Design review of a minibinder for a Gemmataceae DUF7689 protein

The site on this DUF7689 domain-containing protein, from a Gemmataceae bacterium, poses a mixed chemical problem. It is built mostly from loops in which aromatic rings and leucines lie among charged and polar groups, so a binder must cover greasy surface while compensating polar atoms for the water they lose. Every structure and binding outcome described here is computed, and none is measured.

Target sequence: MTDPLKHLEEIFPNLAGVGYTPKSEKSAICNCIAYAAGDETRRWTGYRDLDYHWPEGAQEGLTLDALVSAFAALGYSICDGGNFEADFEKAALYADKGGWWTHAAKQCDDDQWTSKLGSLEDIVHRTPEAVAGPDPAYGEIACYMKRKRSE

Starting binder sequence: QSRRYRVRLTVSGSEAARRAAEEMREYARDDEEYREVVEELLERNDFDKEDEAEVEIELDEDRLELLLKVFAIGRAAVNDQDYPGRLRMEVEEV

Here is the predicted structure of the unmutated complex.
Amino acid sequence: MTDPLKHLEEIFPNLAGVGYTPKSEKSAICNCIAYAAGDETRRWTGYRDLDYHWPEGAQEGLTLDALVSAFAALGYSICDGGNFEADFEKAALYADKGGWWTHAAKQCDDDQWTSKLGSLEDIVHRTPEAVAGPDPAYGEIACYMKRKRSE
Amino acid sequence: QSRRYRVRLTVSGSEAARRAAEEMREYARDDEEYREVVEELLERNDFDKEDEAEVEIELDEDRLELLLKVFAIGRAAVNDQDYPGRLRMEVEEV
């Protein structure tokens, strides 16, 4: 009776109610921020140091503003919400109570979302709220950002 | 006059703590200022020797800046690779 994904539901209290599916195994080279930004080759830590990446021109740091500036460097702008818009790519940015970024989720080519959950399974989830919640979940969705899809 | 900050670092999971400490120490190895901050945080408070640890230190703004970079490295090592371990930091001006 043990569901192999039950451990995720213990960490993310909204996950079972919202609905999710596991994805194929992904590289452990990138982290959740990089994954949401479309970069599966590097870890994005908030600082441009060592083997880690943070976009040129973006504000360094752990504050939400730093994360917003990183996605802005990739052409994203803050938008009103996570509704699907066929001509746009969207990301949801998460932060804790102190305003430090915790996670980013990427909108799929439909109204679903995908997240890299550290060393846990990557998932597709129906709403960004699926991975929100108190620690050890990712806190609250702080904003949504979007950019036009490349042709 | 230099501003002072109280920093509280918490971690759950002995493997997570060890991994974070290893990465922080490696990052700081060749720079005495970083090493001093890391040692005050980790070794003086036995951070990496317990299954769950909480350490608290007080720093000025310049040393807090160094700590934030070190913390980002440790957080990447823990939160992105060794789930369910968690490395967290809270900062409060005093």

The starting binder meets the target mainly through helix 3, the following loop and strand 3. Each variant is made from and compared with the baseline, the best design up to that point.

The first variant combines L68M in helix 3 with Y83L in the loop. Binder Leu68 rests on target Trp100, while binder Tyr83 touches target Ile11 and Leu120 and hydrogen-bonds through its backbone to Ser119. The pair is predicted to be tolerated, and the baseline stands. The methionine still meets Trp100, but the new leucine keeps only Ile11. The effects of the two edits cannot be separated here.

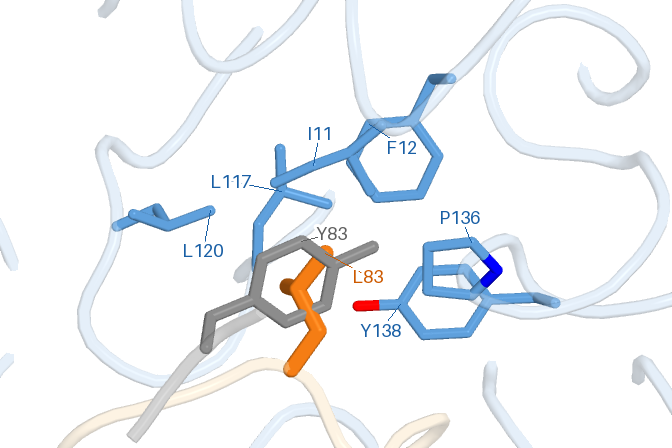
Y83L near target Ile11 and Leu120, with the old binder overlaid on the new pose, the old side chain gray, the new one orange and target residues blue. Here and below, any dashes link polar atoms that lie close in one sampled model; the text follows the consensus of the predictions, so the two can differ.

A72G removes the helix 3 methyl group that lies against target Tyr47. Predicted binding is weaker. Glycine only grazes target Thr45 and Leu62, although binder Ala76 gains contact with Thr45. Lost packing and a more flexible helix are both plausible causes.

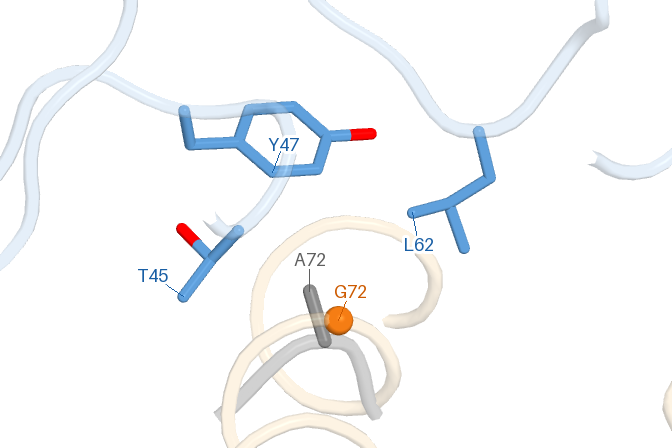
A72G with target Thr45, Tyr47 and Leu62.

Next along the helix, I73Q replaces an isoleucine that touches target Tyr52. The calculation rates this variant about level with the baseline, which stays. Glutamine keeps Tyr52 and adds a hydrogen bond to target Thr45, perhaps just repaying the cost of taking its amide out of water.

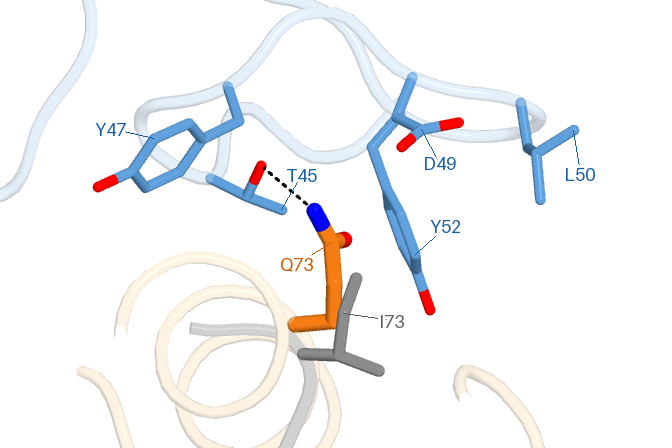
I73Q with target Thr45, Tyr47 and Tyr52.

K69R exchanges a helix 3 lysine lying against target Tyr47 for arginine. This variant is more likely to bind, by the model, and becomes the baseline. Arginine retains Tyr47 and forms salt bridges with target Asp49 and Glu60, probably because its broad guanidinium group can span the acids. Elsewhere, binder Leu68 gains target Leu62 and binder Ala76 gains target Tyr52, while binder Phe71 leaves target Trp100.

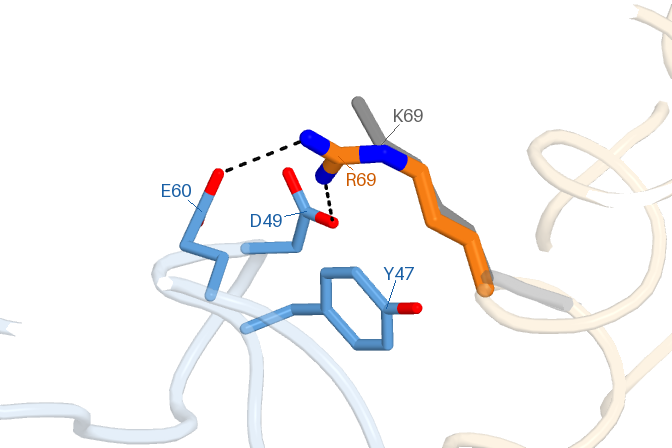
K69R with target Tyr47, Asp49 and Glu60.

D80Q neutralizes a helix 3 aspartate that forms a salt bridge with target Arg43. Predicted binding is essentially unchanged, and the edit is not kept. The pose shifts, and glutamine hydrogen-bonds to target Asn31 and touches Cys32. The salt bridge appears to be replaceable.

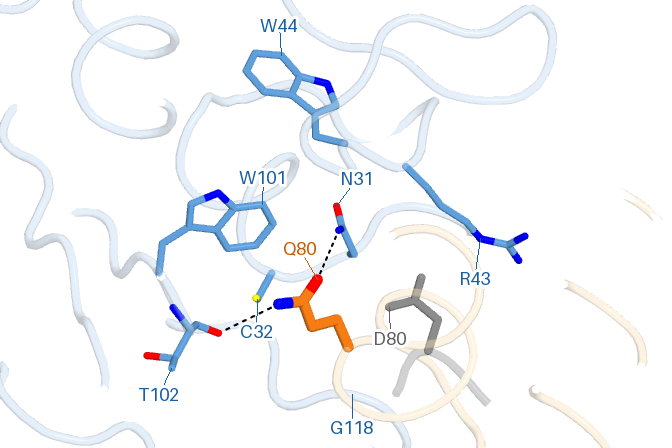
D80Q with target Asn31, Cys32 and Arg43.

F71R puts arginine in place of the helix 3 phenylalanine that contacts target Leu62. The variant scores far below the baseline. The model finds no reliable placement for it, so there are no new contacts to interpret. A charge is probably a poor substitute for a ring on this nonpolar patch.

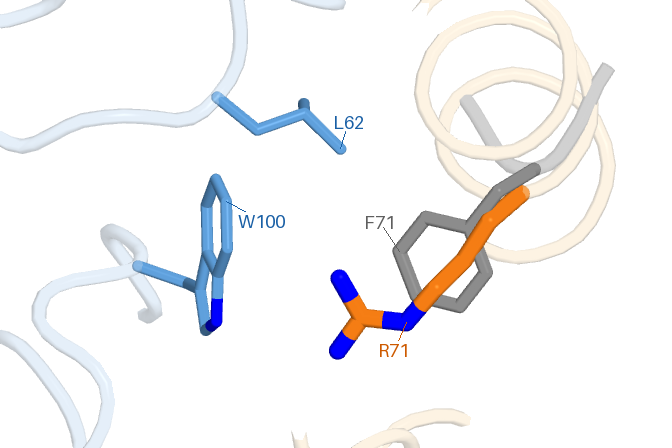
F71R with target Leu62 and Trp100.

N79E alters a helix 3 asparagine that only brushes target Gly118 and Ser119. The edit is predicted to be advantageous and joins K69R in the baseline. Glutamate settles against target Asn31 and Gly118. A backbone hydrogen bond to Ser119 passes from binder Gln81 to Gly85, and binder Arg88 gains target Pro136. Since the glutamate forms no salt bridge, reach may matter more than charge.

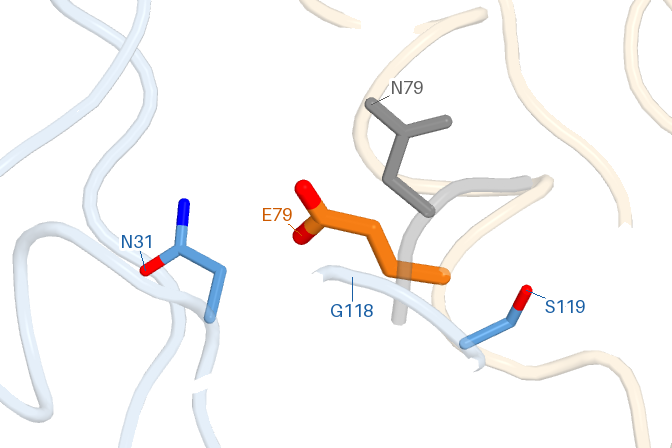
N79E with target Asn31, Gly118 and Ser119, the old binder overlaid on the new pose.

Y27S in helix 1 comes together with A72H in helix 3. Binder Tyr27 hydrogen-bonds to target Asp49, and binder Ala72 now sits against target Thr45 and Tyr47. The calculation strongly disfavors the pair and yields no trustworthy complex. Crowding by histidine is a reasonable guess, but neither edit is isolated.

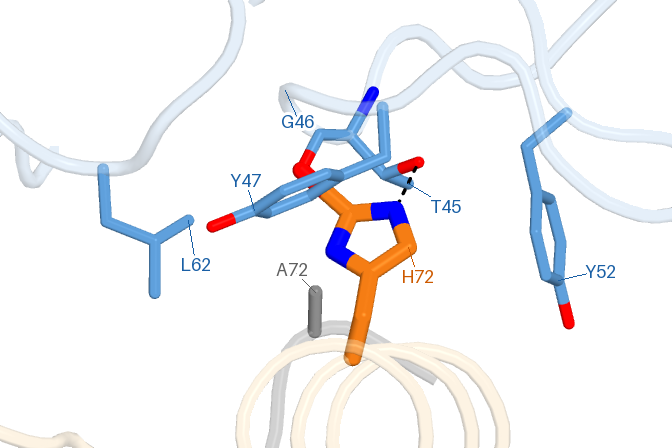
A72H with target Thr45, Tyr47, Tyr52 and Leu62.

D80Q returns on the baseline containing Glu79, where binder Asp80 still pairs with target Arg43. The variant scores about the same and is set aside. This time glutamine stays beside Arg43, and its hydrogen bond there seems to stand in for the salt bridge.

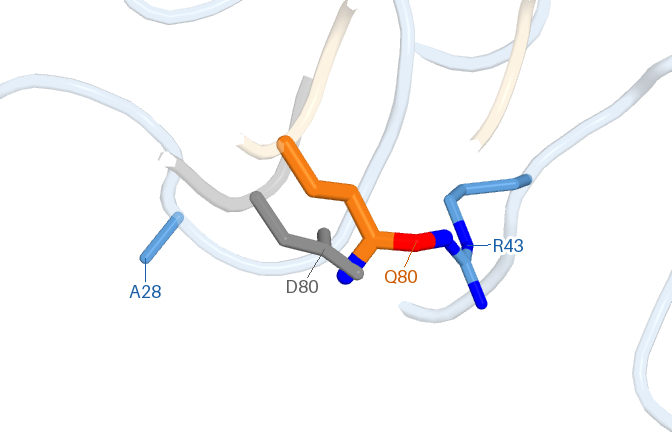
D80Q with target Ala28 and Arg43.

R69K restores lysine where the binder's arginine touches target Tyr47 and bridges to Asp49 and Glu60. The reversal is predicted to be damaging. Lysine holds Tyr47 and Asp49 but misses Glu60, and the contacts of binder Gly85 with target Ser119 and binder Arg88 with target Pro136 disappear. This suggests that reaching Glu60 is part of arginine's advantage.

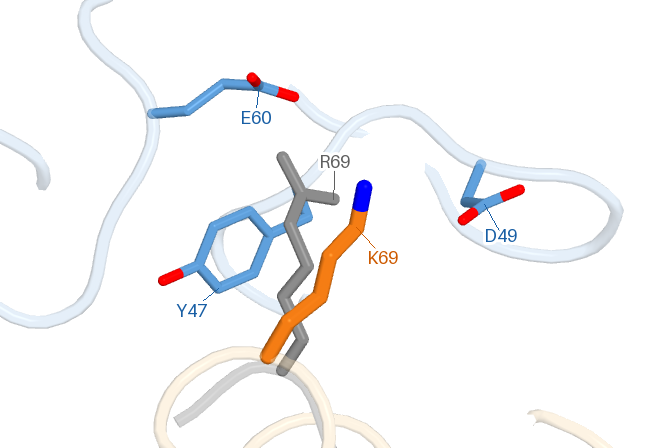
R69K with target Tyr47, Asp49 and Glu60.

Y27K replaces the helix 1 tyrosine that lies against target Asp49 and hydrogen-bonds to it. By the model, binding is about as likely as before, so the baseline remains. Lysine scarcely reaches Asp49, and binder Arg69 loses its salt bridge to that residue too. Asp49 therefore looks like a secondary partner.

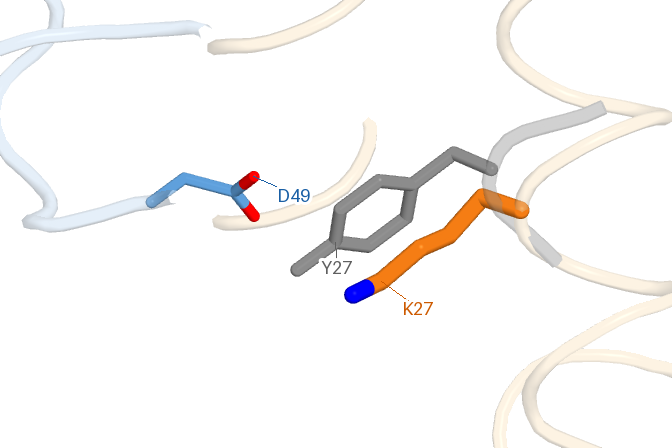
Y27K with target Asp49.

In the binder loop, D82W substitutes tryptophan for an aspartate in marginal contact with target Lys26. Predicted binding weakens. The pose shifts and the backbone of binder residues 79, 81 and 82 bonds to target Ser119, but some packing against target Leu62, Tyr52 and Gly118 is lost. The indole gains no steady partner, so the rearrangement may cost more than it returns.

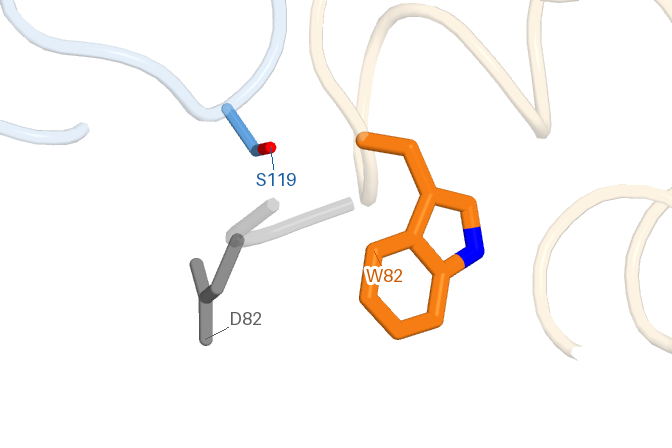
D82W with target Ser119, the old binder overlaid on the new pose.

F71W and Q81K both alter helix 3, where the phenylalanine contacts target Leu62 and the glutamine skims target Lys26 and Ser119. This variant scores below the baseline. Tryptophan makes only glancing contact with Leu62, while the lysine backbone bonds to Ser119 and binder Gly85 loses its own bond there. The larger ring may fit poorly, though either edit could be responsible.

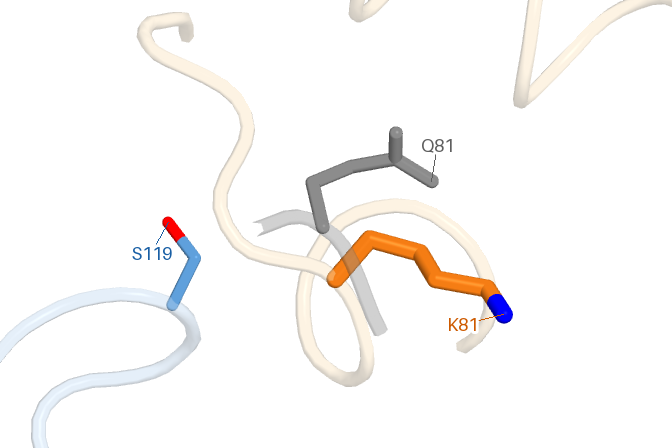
Q81K with target Ser119.

D80Q is now paired with the loop edit G85R. Binder Asp80 has its salt bridge to target Arg43, and binder Gly85 its backbone bond to target Ser119. The calculation favors this variant, and both edits enter the baseline. In a shifted pose, arginine lies against target Thr102 and Tyr138, pairs with Asp135 and hydrogen-bonds to the Ala137 backbone. Glutamine touches Arg43, and the backbone of binder residues 79 to 81 engages Ser119. Because D80Q alone makes no clear difference on the same baseline, the arginine probably drives the gain, though the edits may cooperate.

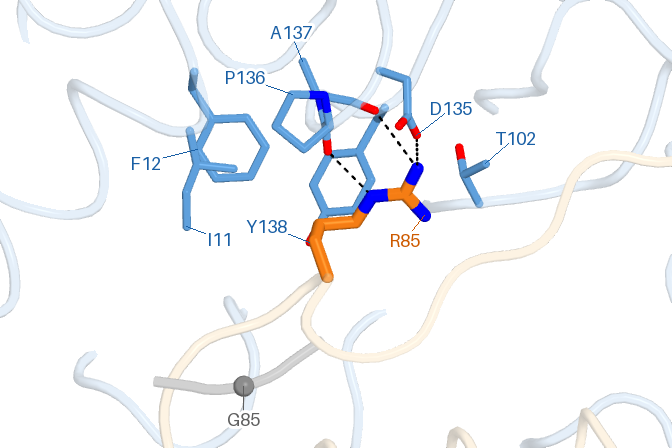
G85R with target Thr102, Asp135, Ala137 and Tyr138, the old binder overlaid on the new pose.

A72Q and R85V change the alanine beside target Tyr47 and the arginine that engages target Thr102, Asp135, Ala137 and Tyr138. The result is less likely to bind, by the model. Glutamine keeps Tyr47, reaches target Leu62 and hydrogen-bonds to Thr45, whereas valine merely grazes target Pro136. Losing the arginine's contacts is the likelier explanation, but the glutamine may contribute.

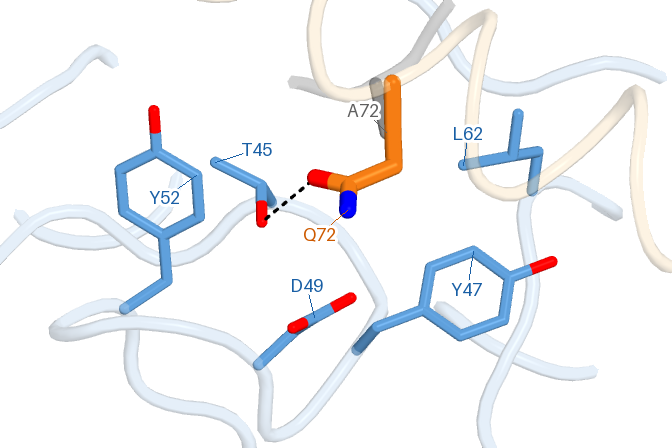
A72Q with target Thr45, Tyr47 and Leu62.

A76D in helix 3 accompanies L87M in strand 3. The alanine touches target Tyr52, and the leucine has no consistent target partner. Together the edits are predicted to be damaging. Aspartate pairs with target Arg43, hydrogen-bonds to Asn31 and touches Thr45, while methionine remains unengaged. Binder Arg85 loses its bond to target Ala137, among other lost contacts. Burying a carboxylate may outweigh the new bonds, or methionine may disturb the binder's fold.

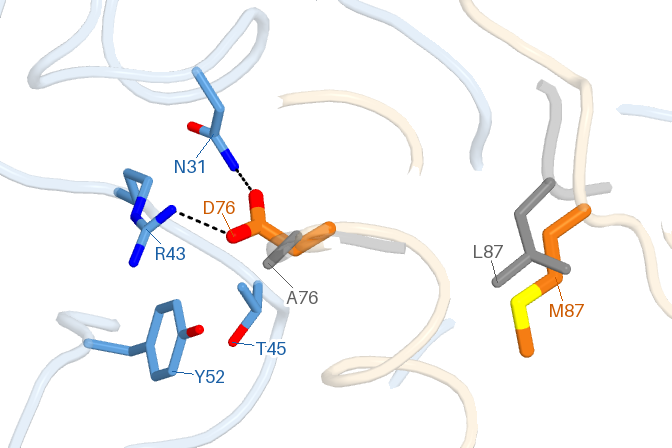
A76D and L87M with target Asn31, Arg43, Thr45 and Tyr52.

D82F replaces the loop aspartate, whose backbone now bonds to that of target Ser119. The edit is predicted to be tolerated but is not carried forward. Phenylalanine preserves the bond, and binder Pro84 gains target Leu120 and Tyr138. A backbone contact may allow some freedom of side chain, although the contrast with tryptophan could reflect either ring size or the different baseline.

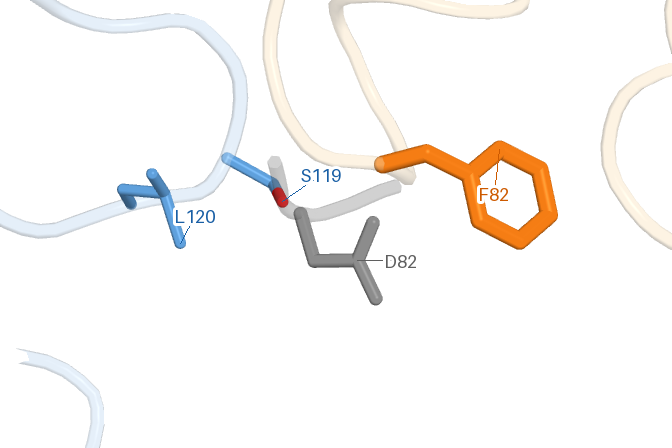
D82F with target Ser119 and Leu120.

Y83L, this time alone, removes the loop tyrosine that rests on target Leu120. Predicted binding is weaker. Leucine finds no lasting target contact, and binder Gln80 loses its backbone bond to target Ser119. Alongside L68M in the starting design, this leucine reaches target Ile11 and is tolerated, so the ring's value seems to depend on its surroundings.

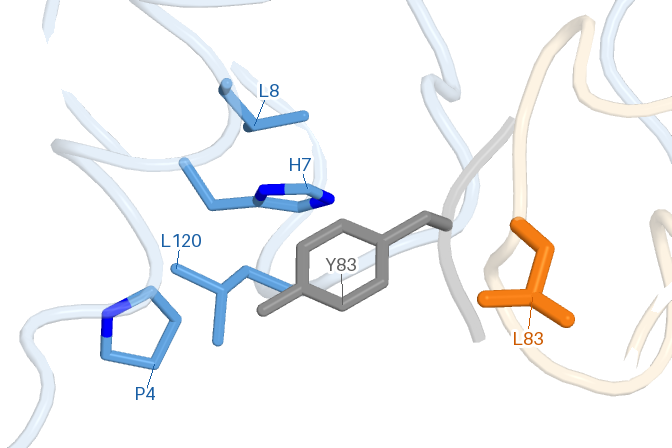
Y83L with target Pro4, His7, Leu8 and Leu120.

The best design overall carries K69R, N79E, D80Q and G85R. It scores far above the starting binder, and its interface is predicted with confidence.

Final binder sequence: QSRRYRVRLTVSGSEAARRAAEEMREYARDDEEYREVVEELLERNDFDKEDEAEVEIELDEDRLELLLRVFAIGRAAVEQQDYPRRLRMEVEEV

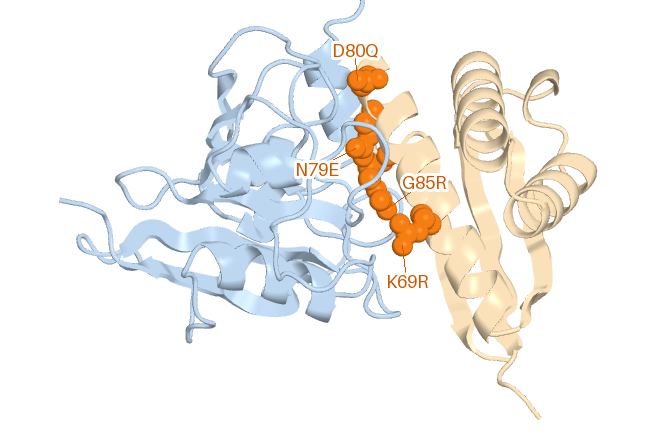
The final complex, with the target pale blue, the binder pale orange and side chains that differ from the start as orange spheres.

Against this target, the predictions favor a nonpolar center flanked by arginines that reach acidic loops. Binder Arg69 lies along target Tyr47 and reaches Glu60 and Asp49, while binder Arg85 joins target Asp135 beside Thr102 and Tyr138. Binder Leu68, Phe71, Met89 and Val91 cover target Leu62 and Trp100. Glutamate is preferred to asparagine at binder position 79, the backbone from 79 to 82 holds target Ser119, and in this pose binder Tyr83 suits target Leu120. Binder Arg75 and Arg88 engage target Trp101 and Asp135 respectively, but like positions 89 and 91 they remain untested.

The calculations also favor keeping alanine at binder position 72 and, less certainly, 76, while positions 27, 73 and 80 accept the polar replacements tried singly. They argue against arginine at 71, glycine at 72, lysine at 69 and, in the pose tested, tryptophan at 82. Larger residues at 71 or 72, aspartate at 76 and valine at 85 are suspect only from paired edits. An added hydrogen bond or salt bridge does not by itself strengthen predicted binding, and it appears most useful when the existing packing survives.